# Fitting a helical minibinder to Si:dkey-9i23.4

A phenylalanine on a loop marks one end of this site on Si:dkey-9i23.4, a protein from cypriniform fish. From there the surface crosses aromatic strand residues to a helix carrying both charged and greasy side chains. Our minibinder meets it with two helices.

Target sequence: MWKAGSIGVLLVLLFGSGNFFKMERGFHAGGVNATEKCSMPKACDVPGFSDWFRVGQRCVKYFSSRLNFTEAEFSCRTKAPRAHLVSVHNSQDNSNLLCIVKKFNPKSLRIWLGAYELFQSGEFFWLDGSFWNFNQWVPGEPNHMYTYTEECVEMNWREIGKWNDATCSVKKSFICAFKRKEFMEIRSE

Starting binder: MAKISEDEREELESRIRRFQRLRSKYEKELKEAKGNSEEAKLLEKKIKSIDRLIQMYRAQLNQ

Modelled complex:
Amino acid sequence: MWKAGSIGVLLVLLFGSGNFFKMERGFHAGGVNATEKCSMPKACDVPGFSDWFRVGQRCVKYFSSRLNFTEAEFSCRTKAPRAHLVSVHNSQDNSNLLCIVKKFNPKSLRIWLGAYELFQSGEFFWLDGSFWNFNQWVPGEPNHMYTYTEECVEMNWREIGKWNDATCSVKKSFICAFKRKEFMEIRSE
Amino acid sequence: MAKISEDEREELESRIRRFQRLRSKYEKELKEAKGNSEEAKLLEKKIKSIDRLIQMYRAQLNQ
């Protein structure tokens, strides 16, 4: 009879089926899959906005000013016509935004996204009016743990590239976005 | 002074009307929730959230 299984059983008990999964995931999750490496998106092709980046159907730009959610949204309107806090519609766009934040402020990654939740309802809206068709929540979020009005959404709390509900009055850096098509219509006038 | 287009104005006003309708739905539910204070408190907070969102859209109309 294998009594190396006594040591193996002890290891299994210390790492039990649940704990063992966590330790194995810890080994894999703690490894080399950090978002160290990413391809920057191409520059925006709208005249006058070459310092913005093309992400999906939008041009976007990171701003390091730390503003609350409402101030950040209003600030976006001063940066470009029809600009809003950024919306995100697929995993590629999410990765492109993370790349931008890492390039311009690698030491302070938390940013506002242009999302708003009706108090603890699970009903989310993009401020730019686009469909709510994608999310990248930290596992277990939104959890509505407290008590404060956490109606706003940030990226890069706890897990890089992932989203969390947050108190809207907190000051954070942010990304502004405008649709290329809608901006071009304004400029033609 | 940048002006919003007629189409953009109509789009923003349509968003406000949609949220005003949602607000009205919650107000009706709030009236029917009397006697259930936890449900009523949740509905009141949802209404406040909608009001903040409507205010934000109205500010866009005025820019």

All structures and binding effects here are computed, not measured. Each design mutates the best design so far and is compared with it. Residues belong to the binder unless marked as the target's.

## Design 1

Problem: Is the Tyr57→Arg + Gln63→Lys variant predicted to bind less well than the starting binder?

Solution: Yes, less well, and no reliable pose emerges. Tyr57 on helix 2 only grazes target Trp126 and Leu127, while the terminal Gln63 hydrogen-bonds to target Arg77. Extra positive charge near that arginine may be unwelcome.

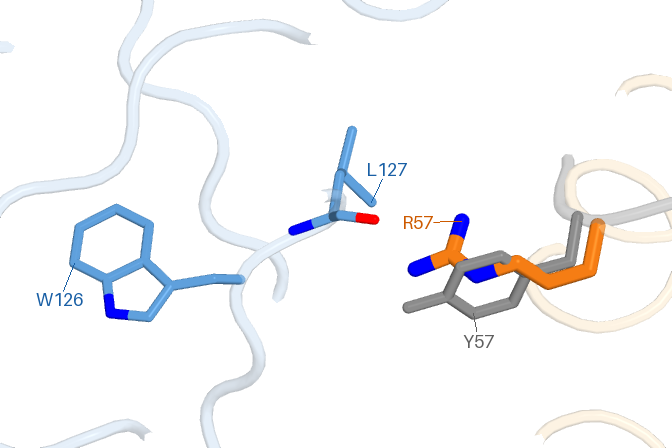
Tyr57→Arg overlaid on the earlier pose by target Trp126 and Leu127, with the old side chain gray, the new orange and target residues blue. These views use one predicted model apiece and draw its polar contacts as dashes; the text follows the consensus of the predictions, so the two can differ.

## Design 2

Problem: Is Lys3→Pro + Ser49→Gly + Arg52→Phe neutral for binding?

Solution: No, it is predicted to be beneficial, and all three carry forward. On helix 2, Gly49 gives up serine's hydrogen bonds to target Tyr116, Phe119 and Glu151. Phe52 packs against target Tyr116, replacing arginine's hydrogen bond there and its salt bridge to target Glu151. Aromatic packing may suit this patch better, though no mutation is isolated. Position 3, in the opening loop, has no lasting contact either way.

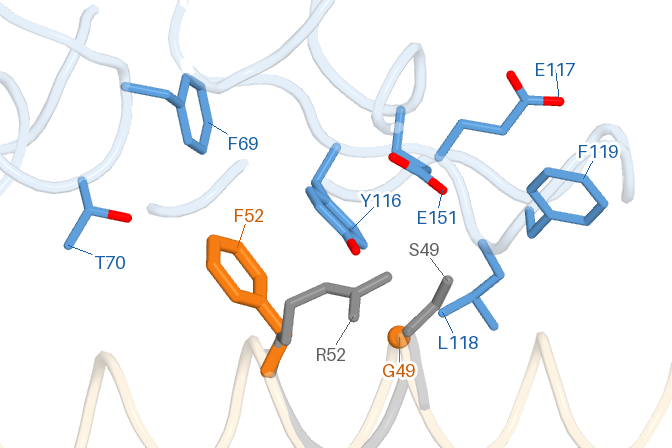
Ser49→Gly and Arg52→Phe near target Tyr116, Leu118, Phe119 and Glu151.

## Design 3

Problem: Is Asp7→Glu + Glu8→Asn deleterious to binding?

Solution: Yes, it is predicted to be, and the pose becomes uncertain. On helix 1, Asp7 only brushes target Arg82, but Glu8 rests against it and forms a salt bridge with target Arg77. Asparagine may be too short to span both arginines.

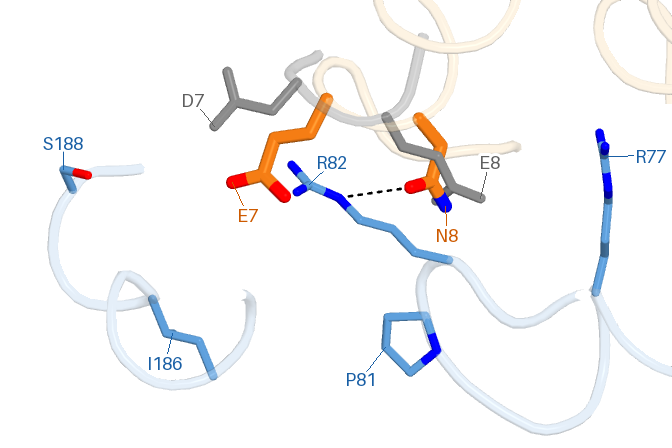
Asp7→Glu and Glu8→Asn near target Arg77, Pro81 and Arg82.

## Design 4

Problem: Would you expect Leu53→Phe + Tyr57→Asp to loosen the binder's hold?

Solution: Yes, the modelled hold loosens greatly, with no dependable pose. On helix 2, Leu53 packs against target Tyr116, and Tyr57 now hydrogen-bonds to the backbone of target Leu127. Phenylalanine may crowd the first contact, and aspartate probably cannot reach the second.

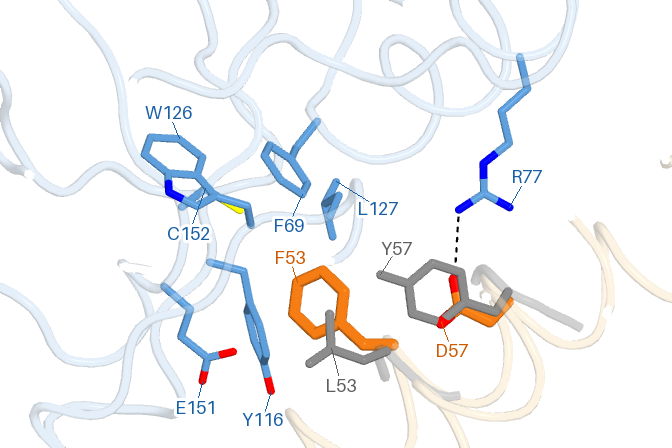
Leu53→Phe and Tyr57→Asp near target Tyr116, Trp126 and Leu127.

## Design 5

Problem: We are choosing designs to keep, so should Leu42→Ile bind worse than the best design so far?

Solution: Yes, far worse in the prediction, with no trustworthy pose. Leu42 only skims target Phe119, so contacts do not explain this. Isoleucine branches close to the backbone and might disturb helix 2.

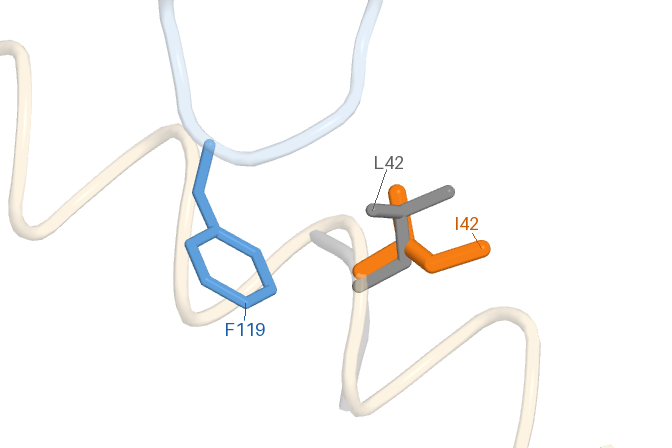
Leu42→Ile overlaid on the earlier pose beside target Phe119.

## Design 6

Problem: Is Pro3→Gly + Tyr57→Ser likely to make the binder stickier?

Solution: No, it is predicted to be less sticky, and its placement is uncertain. Pro3 has no lasting contact, while serine is probably too short for Tyr57's bond to the target Leu127 backbone. Every Tyr57 replacement so far fares poorly, though always alongside another mutation.

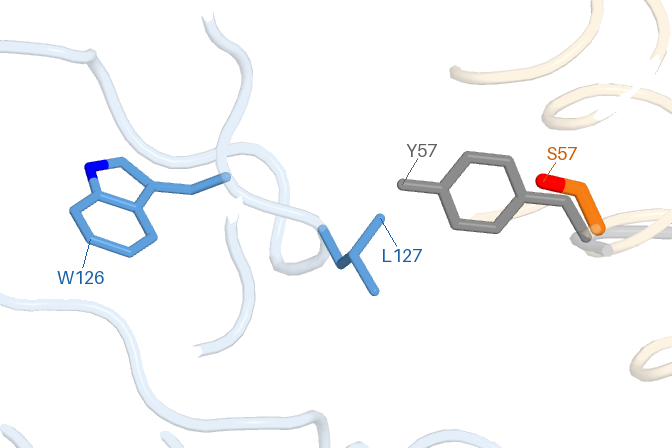
Tyr57→Ser overlaid on the earlier pose near target Trp126 and Leu127.

## Design 7

Problem: Does the Ile50→Met variant bind less well than the best design so far?

Solution: Yes, its computed binding is much weaker, without a convincing pose. Ile50 on helix 2 packs against target Leu118. Methionine is also hydrophobic, so isoleucine's compact, branched shape probably matters.

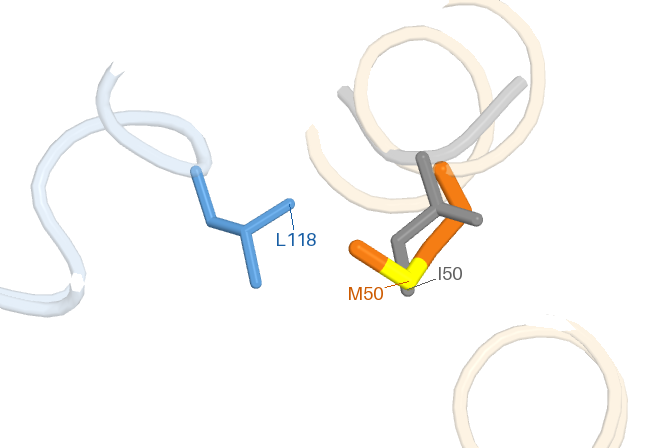
Ile50→Met beside target Leu118.

## Design 8

Problem: Is Arg15→Gln a neutral change for binding?

Solution: No, it is predicted to help, and it carries forward. Arg15 hydrogen-bonds to target His84 and the backbone of target Leu127 and Asp128, whereas glutamine only grazes target Asp128 and Gly129. However, Glu11 gains a salt bridge to target Arg77, and Leu12 packs against that arginine. A shorter, uncharged side chain may let helix 1 settle more favorably.

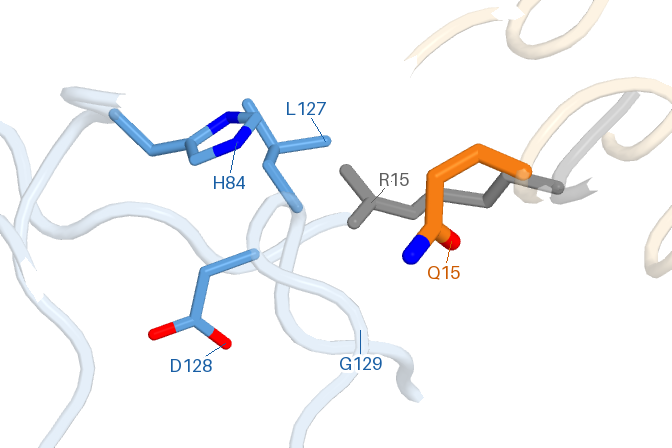
Arg15→Gln near target His84, Leu127, Asp128 and Gly129.

## Design 9

Problem: Is Leu12→Tyr + Phe19→Tyr + Leu42→Ile deleterious to binding?

Solution: Yes, severely so in the model, which finds no reliable pose. Leu12 and Phe19 on helix 1 pack against target Arg77 and Phe125 respectively, and Leu42 against target Ser121. Leu42→Ile already fares badly alone, so we learn little about the tyrosines.

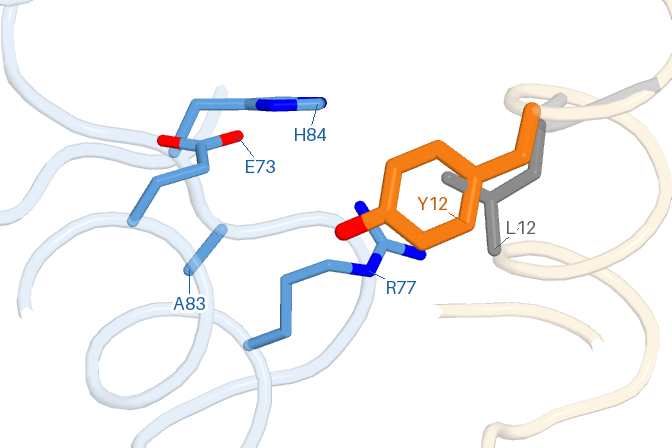
Leu12→Tyr overlaid on the earlier pose near target Glu73, Arg77 and His84.

## Design 10

Problem: Would you expect Ala2→Ile + Gln63→Met to loosen the hold?

Solution: No, the predicted hold tightens greatly, and both terminal mutations carry forward. Gln63 lies against target Phe74, while Met63 also reaches target Arg77. Met56 and Ala59 gain packing on that phenylalanine too, suggesting that this patch favors nonpolar partners. Position 2 has no lasting contact in this model, but its contribution is not tested separately.

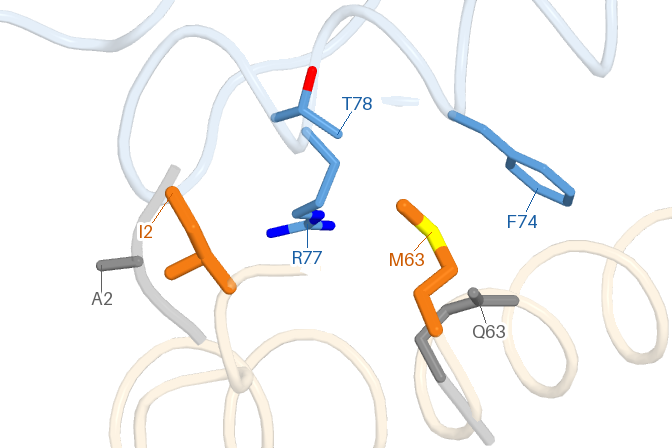
Gln63→Met and Ala2→Ile near target Phe74, Arg77 and Thr78.

## Design 11

Problem: As we weigh what to keep, should Glu8→His + Lys46→Arg bind worse than the best design so far?

Solution: No, it is predicted to bind better, and both carry forward. On helix 2, Arg46 trades lysine's salt bridge to target Glu123 for packing on target Phe119 and hydrogen bonds to the backbone of target Phe119 and Gln120. Its broad guanidinium group may suit this loop. His8 packs against target Arg77 and Arg82, dropping glutamate's bond to the latter's backbone. Either mutation could contribute.

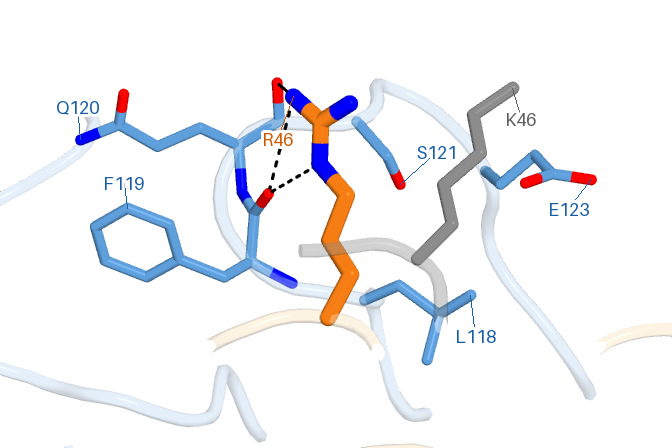
Lys46→Arg near target Leu118, Phe119, Gln120, Ser121 and Glu123.

## Design 12

Problem: Is His8→Glu + Gln60→Leu likely to make the binder stickier?

Solution: No, predicted binding is about unchanged, and neither is kept. Glu8 adds a salt bridge to target Arg77. Leu60 on helix 2 preserves glutamine's packing on target Glu73, Phe74 and Arg77 but loses its hydrogen bonds. The effects may cancel, or both may be small.

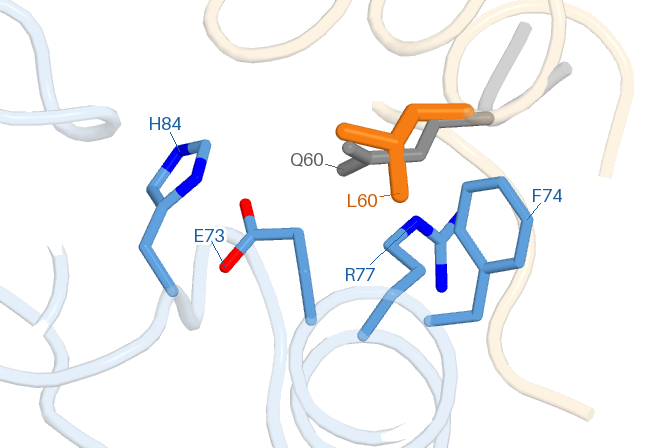
Gln60→Leu near target Glu73, Phe74 and Arg77.

## Design 13

Problem: Does the Asp7→Gln + Phe52→Tyr variant bind less well than the best design so far?

Solution: No, it is predicted to bind about as well, in a shifted pose, and is not kept. Gln7 hydrogen-bonds to target Arg82, which aspartate only brushes. Tyr52 retains packing on target Tyr116 but exchanges contact with target Phe69 for a hydrogen bond to target Thr70. Either ring seems acceptable here.

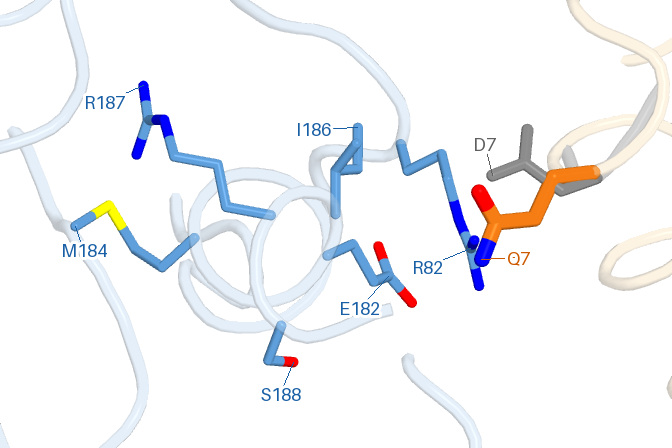
Asp7→Gln near target Arg82 and Met184.

## Design 14

Problem: Is Ile2→Asp + Gln15→Glu neutral for binding?

Solution: No, it is predicted to be highly detrimental, leaving no credible pose. In the best design so far, Ile2 now packs along target Thr78 through Pro81, which a small, charged aspartate probably does poorly. Gln15 only grazes target Gly129, but glutamate there might be repelled by target Asp128.

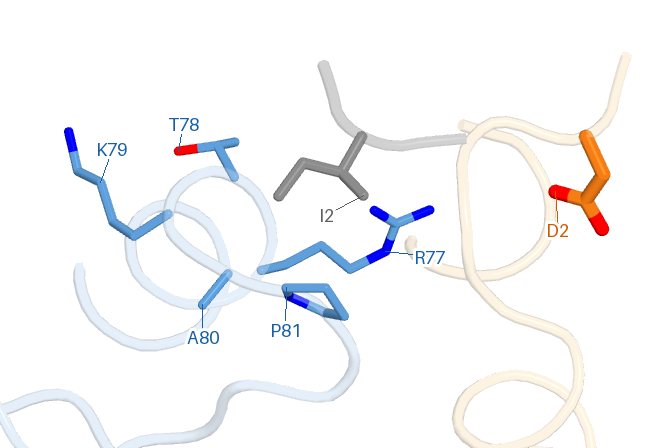
Ile2→Asp overlaid on the earlier pose along target Arg77 through Pro81.

## Design 15

Problem: Is Phe19→Tyr + Ile50→Tyr deleterious to binding?

Solution: Yes, strongly in the prediction, and the binder docks differently. Tyr19 loses most of phenylalanine's packing on target Phe125. Tyr50 keeps contact with target Leu118 and adds a hydrogen bond to target Glu123. As with methionine, a longer side chain at 50 may spoil the fit.

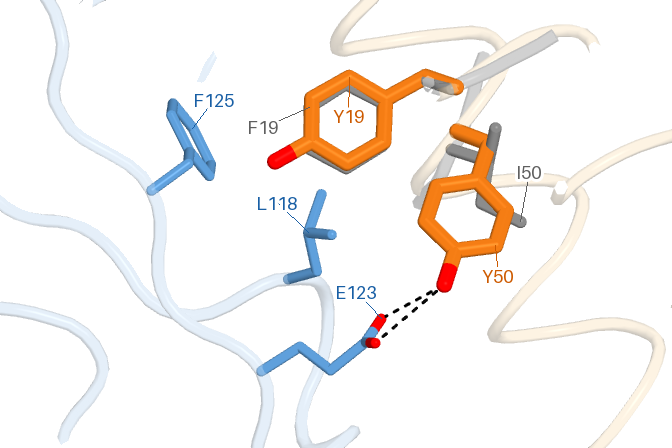
Phe19→Tyr and Ile50→Tyr near target Leu118, Glu123 and Phe125, with the old binder overlaid on the new pose.

## Design 16

Problem: Would you expect His8→Glu + Met56→Ile + Ala59→Thr to loosen the hold?

Solution: No, the computed hold is about the same, and none is kept. Glu8 again forms a salt bridge with target Arg77. On helix 2, Ile56 swaps target Phe69 and Glu73 for target Thr70, and Gln60 loses some contacts. Positions 56 and 59 both still pack against target Phe74, which may explain the tolerance.

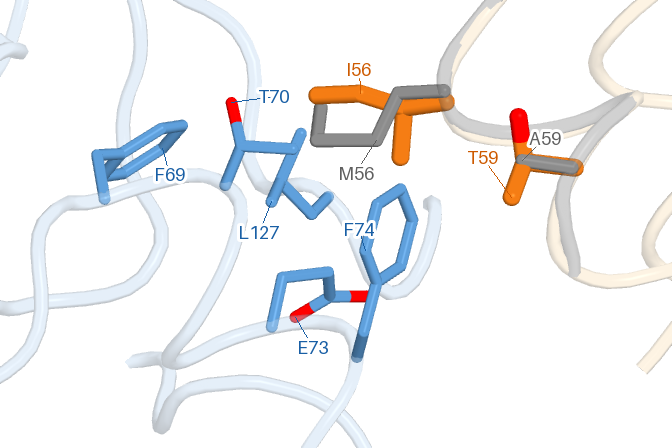
Met56→Ile and Ala59→Thr near target Phe69, Thr70, Glu73 and Phe74.

## Design 17

Problem: In deciding what to keep, should we expect Tyr26→Leu + Gly49→Tyr to bind worse than the best design so far?

Solution: Yes, it is predicted to bind far worse, in a different pose. Tyr26 on helix 1 packs on target Leu118 and hydrogen-bonds to target Glu123, whereas leucine meets target Phe119 instead. Tyr49 presses against target Tyr116 and Glu150 where glycine makes little contact, and its bulk may displace the binder.

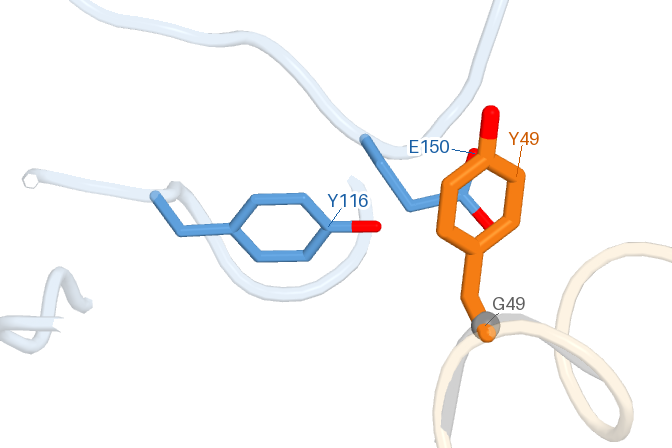
Gly49→Tyr near target Tyr116 and Glu150, with the old binder overlaid on the new pose.

## Design 18

Problem: Is Glu6→Lys + Glu11→Tyr likely to make the binder stickier?

Solution: No, it is predicted to be much less sticky. On helix 1, position 6 has no lasting contact either way. Tyr11 trades glutamate's hydrogen bond to target His84 for packing on target Gly129 and Phe131, while His8 and Gln60 lose their packing on target Arg77. Shedding negative charge near the target's arginines may also hurt.

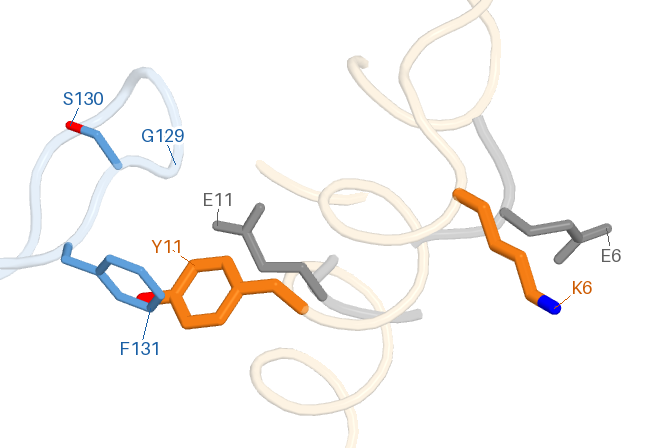
Glu6→Lys and Glu11→Tyr, with target Gly129, Ser130 and Phe131 drawn and the old binder overlaid on the new pose.

## What this target wants

Design 11 is the best overall, with a confidently modelled interface and far better predicted binding than the start. It carries Ala2→Ile + Lys3→Pro + Glu8→His + Arg15→Gln + Lys46→Arg + Ser49→Gly + Arg52→Phe + Gln63→Met.

Final binder: MIPISEDHREELESQIRRFQRLRSKYEKELKEAKGNSEEAKLLEKRIKGIDFLIQMYRAQLNM

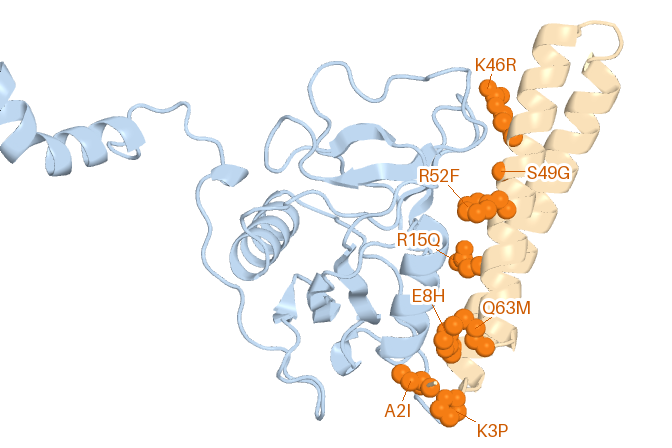
The final complex, with the target pale blue, the binder pale orange and side chains that differ from the start as orange spheres.

The predictions favor largely nonpolar packing along helix 2: Leu42 at target Phe119, Ile50 at target Leu118, an aromatic at 52 with Leu53 at target Tyr116, and Met56, Ala59 and Met63 around target Phe74. Phe19 covers target Phe125, and Ile2 lies along target Thr78 through Pro81.

The favored polar anchors are Arg46 and Tyr57 to the target's backbone, Tyr26 to target Glu123, and Glu11 to target His84. Position 15 does better with glutamine than arginine, and position 8 accepts histidine or glutamate.

The clearest changes to avoid are Leu42→Ile and Ile50→Met, each tested alone. Combined mutations also caution against bulk at 49 or 53, replacing Tyr57, and acidic residues at 2 or 15. Across these predictions, a close fit appears to matter more than added hydrogen bonds.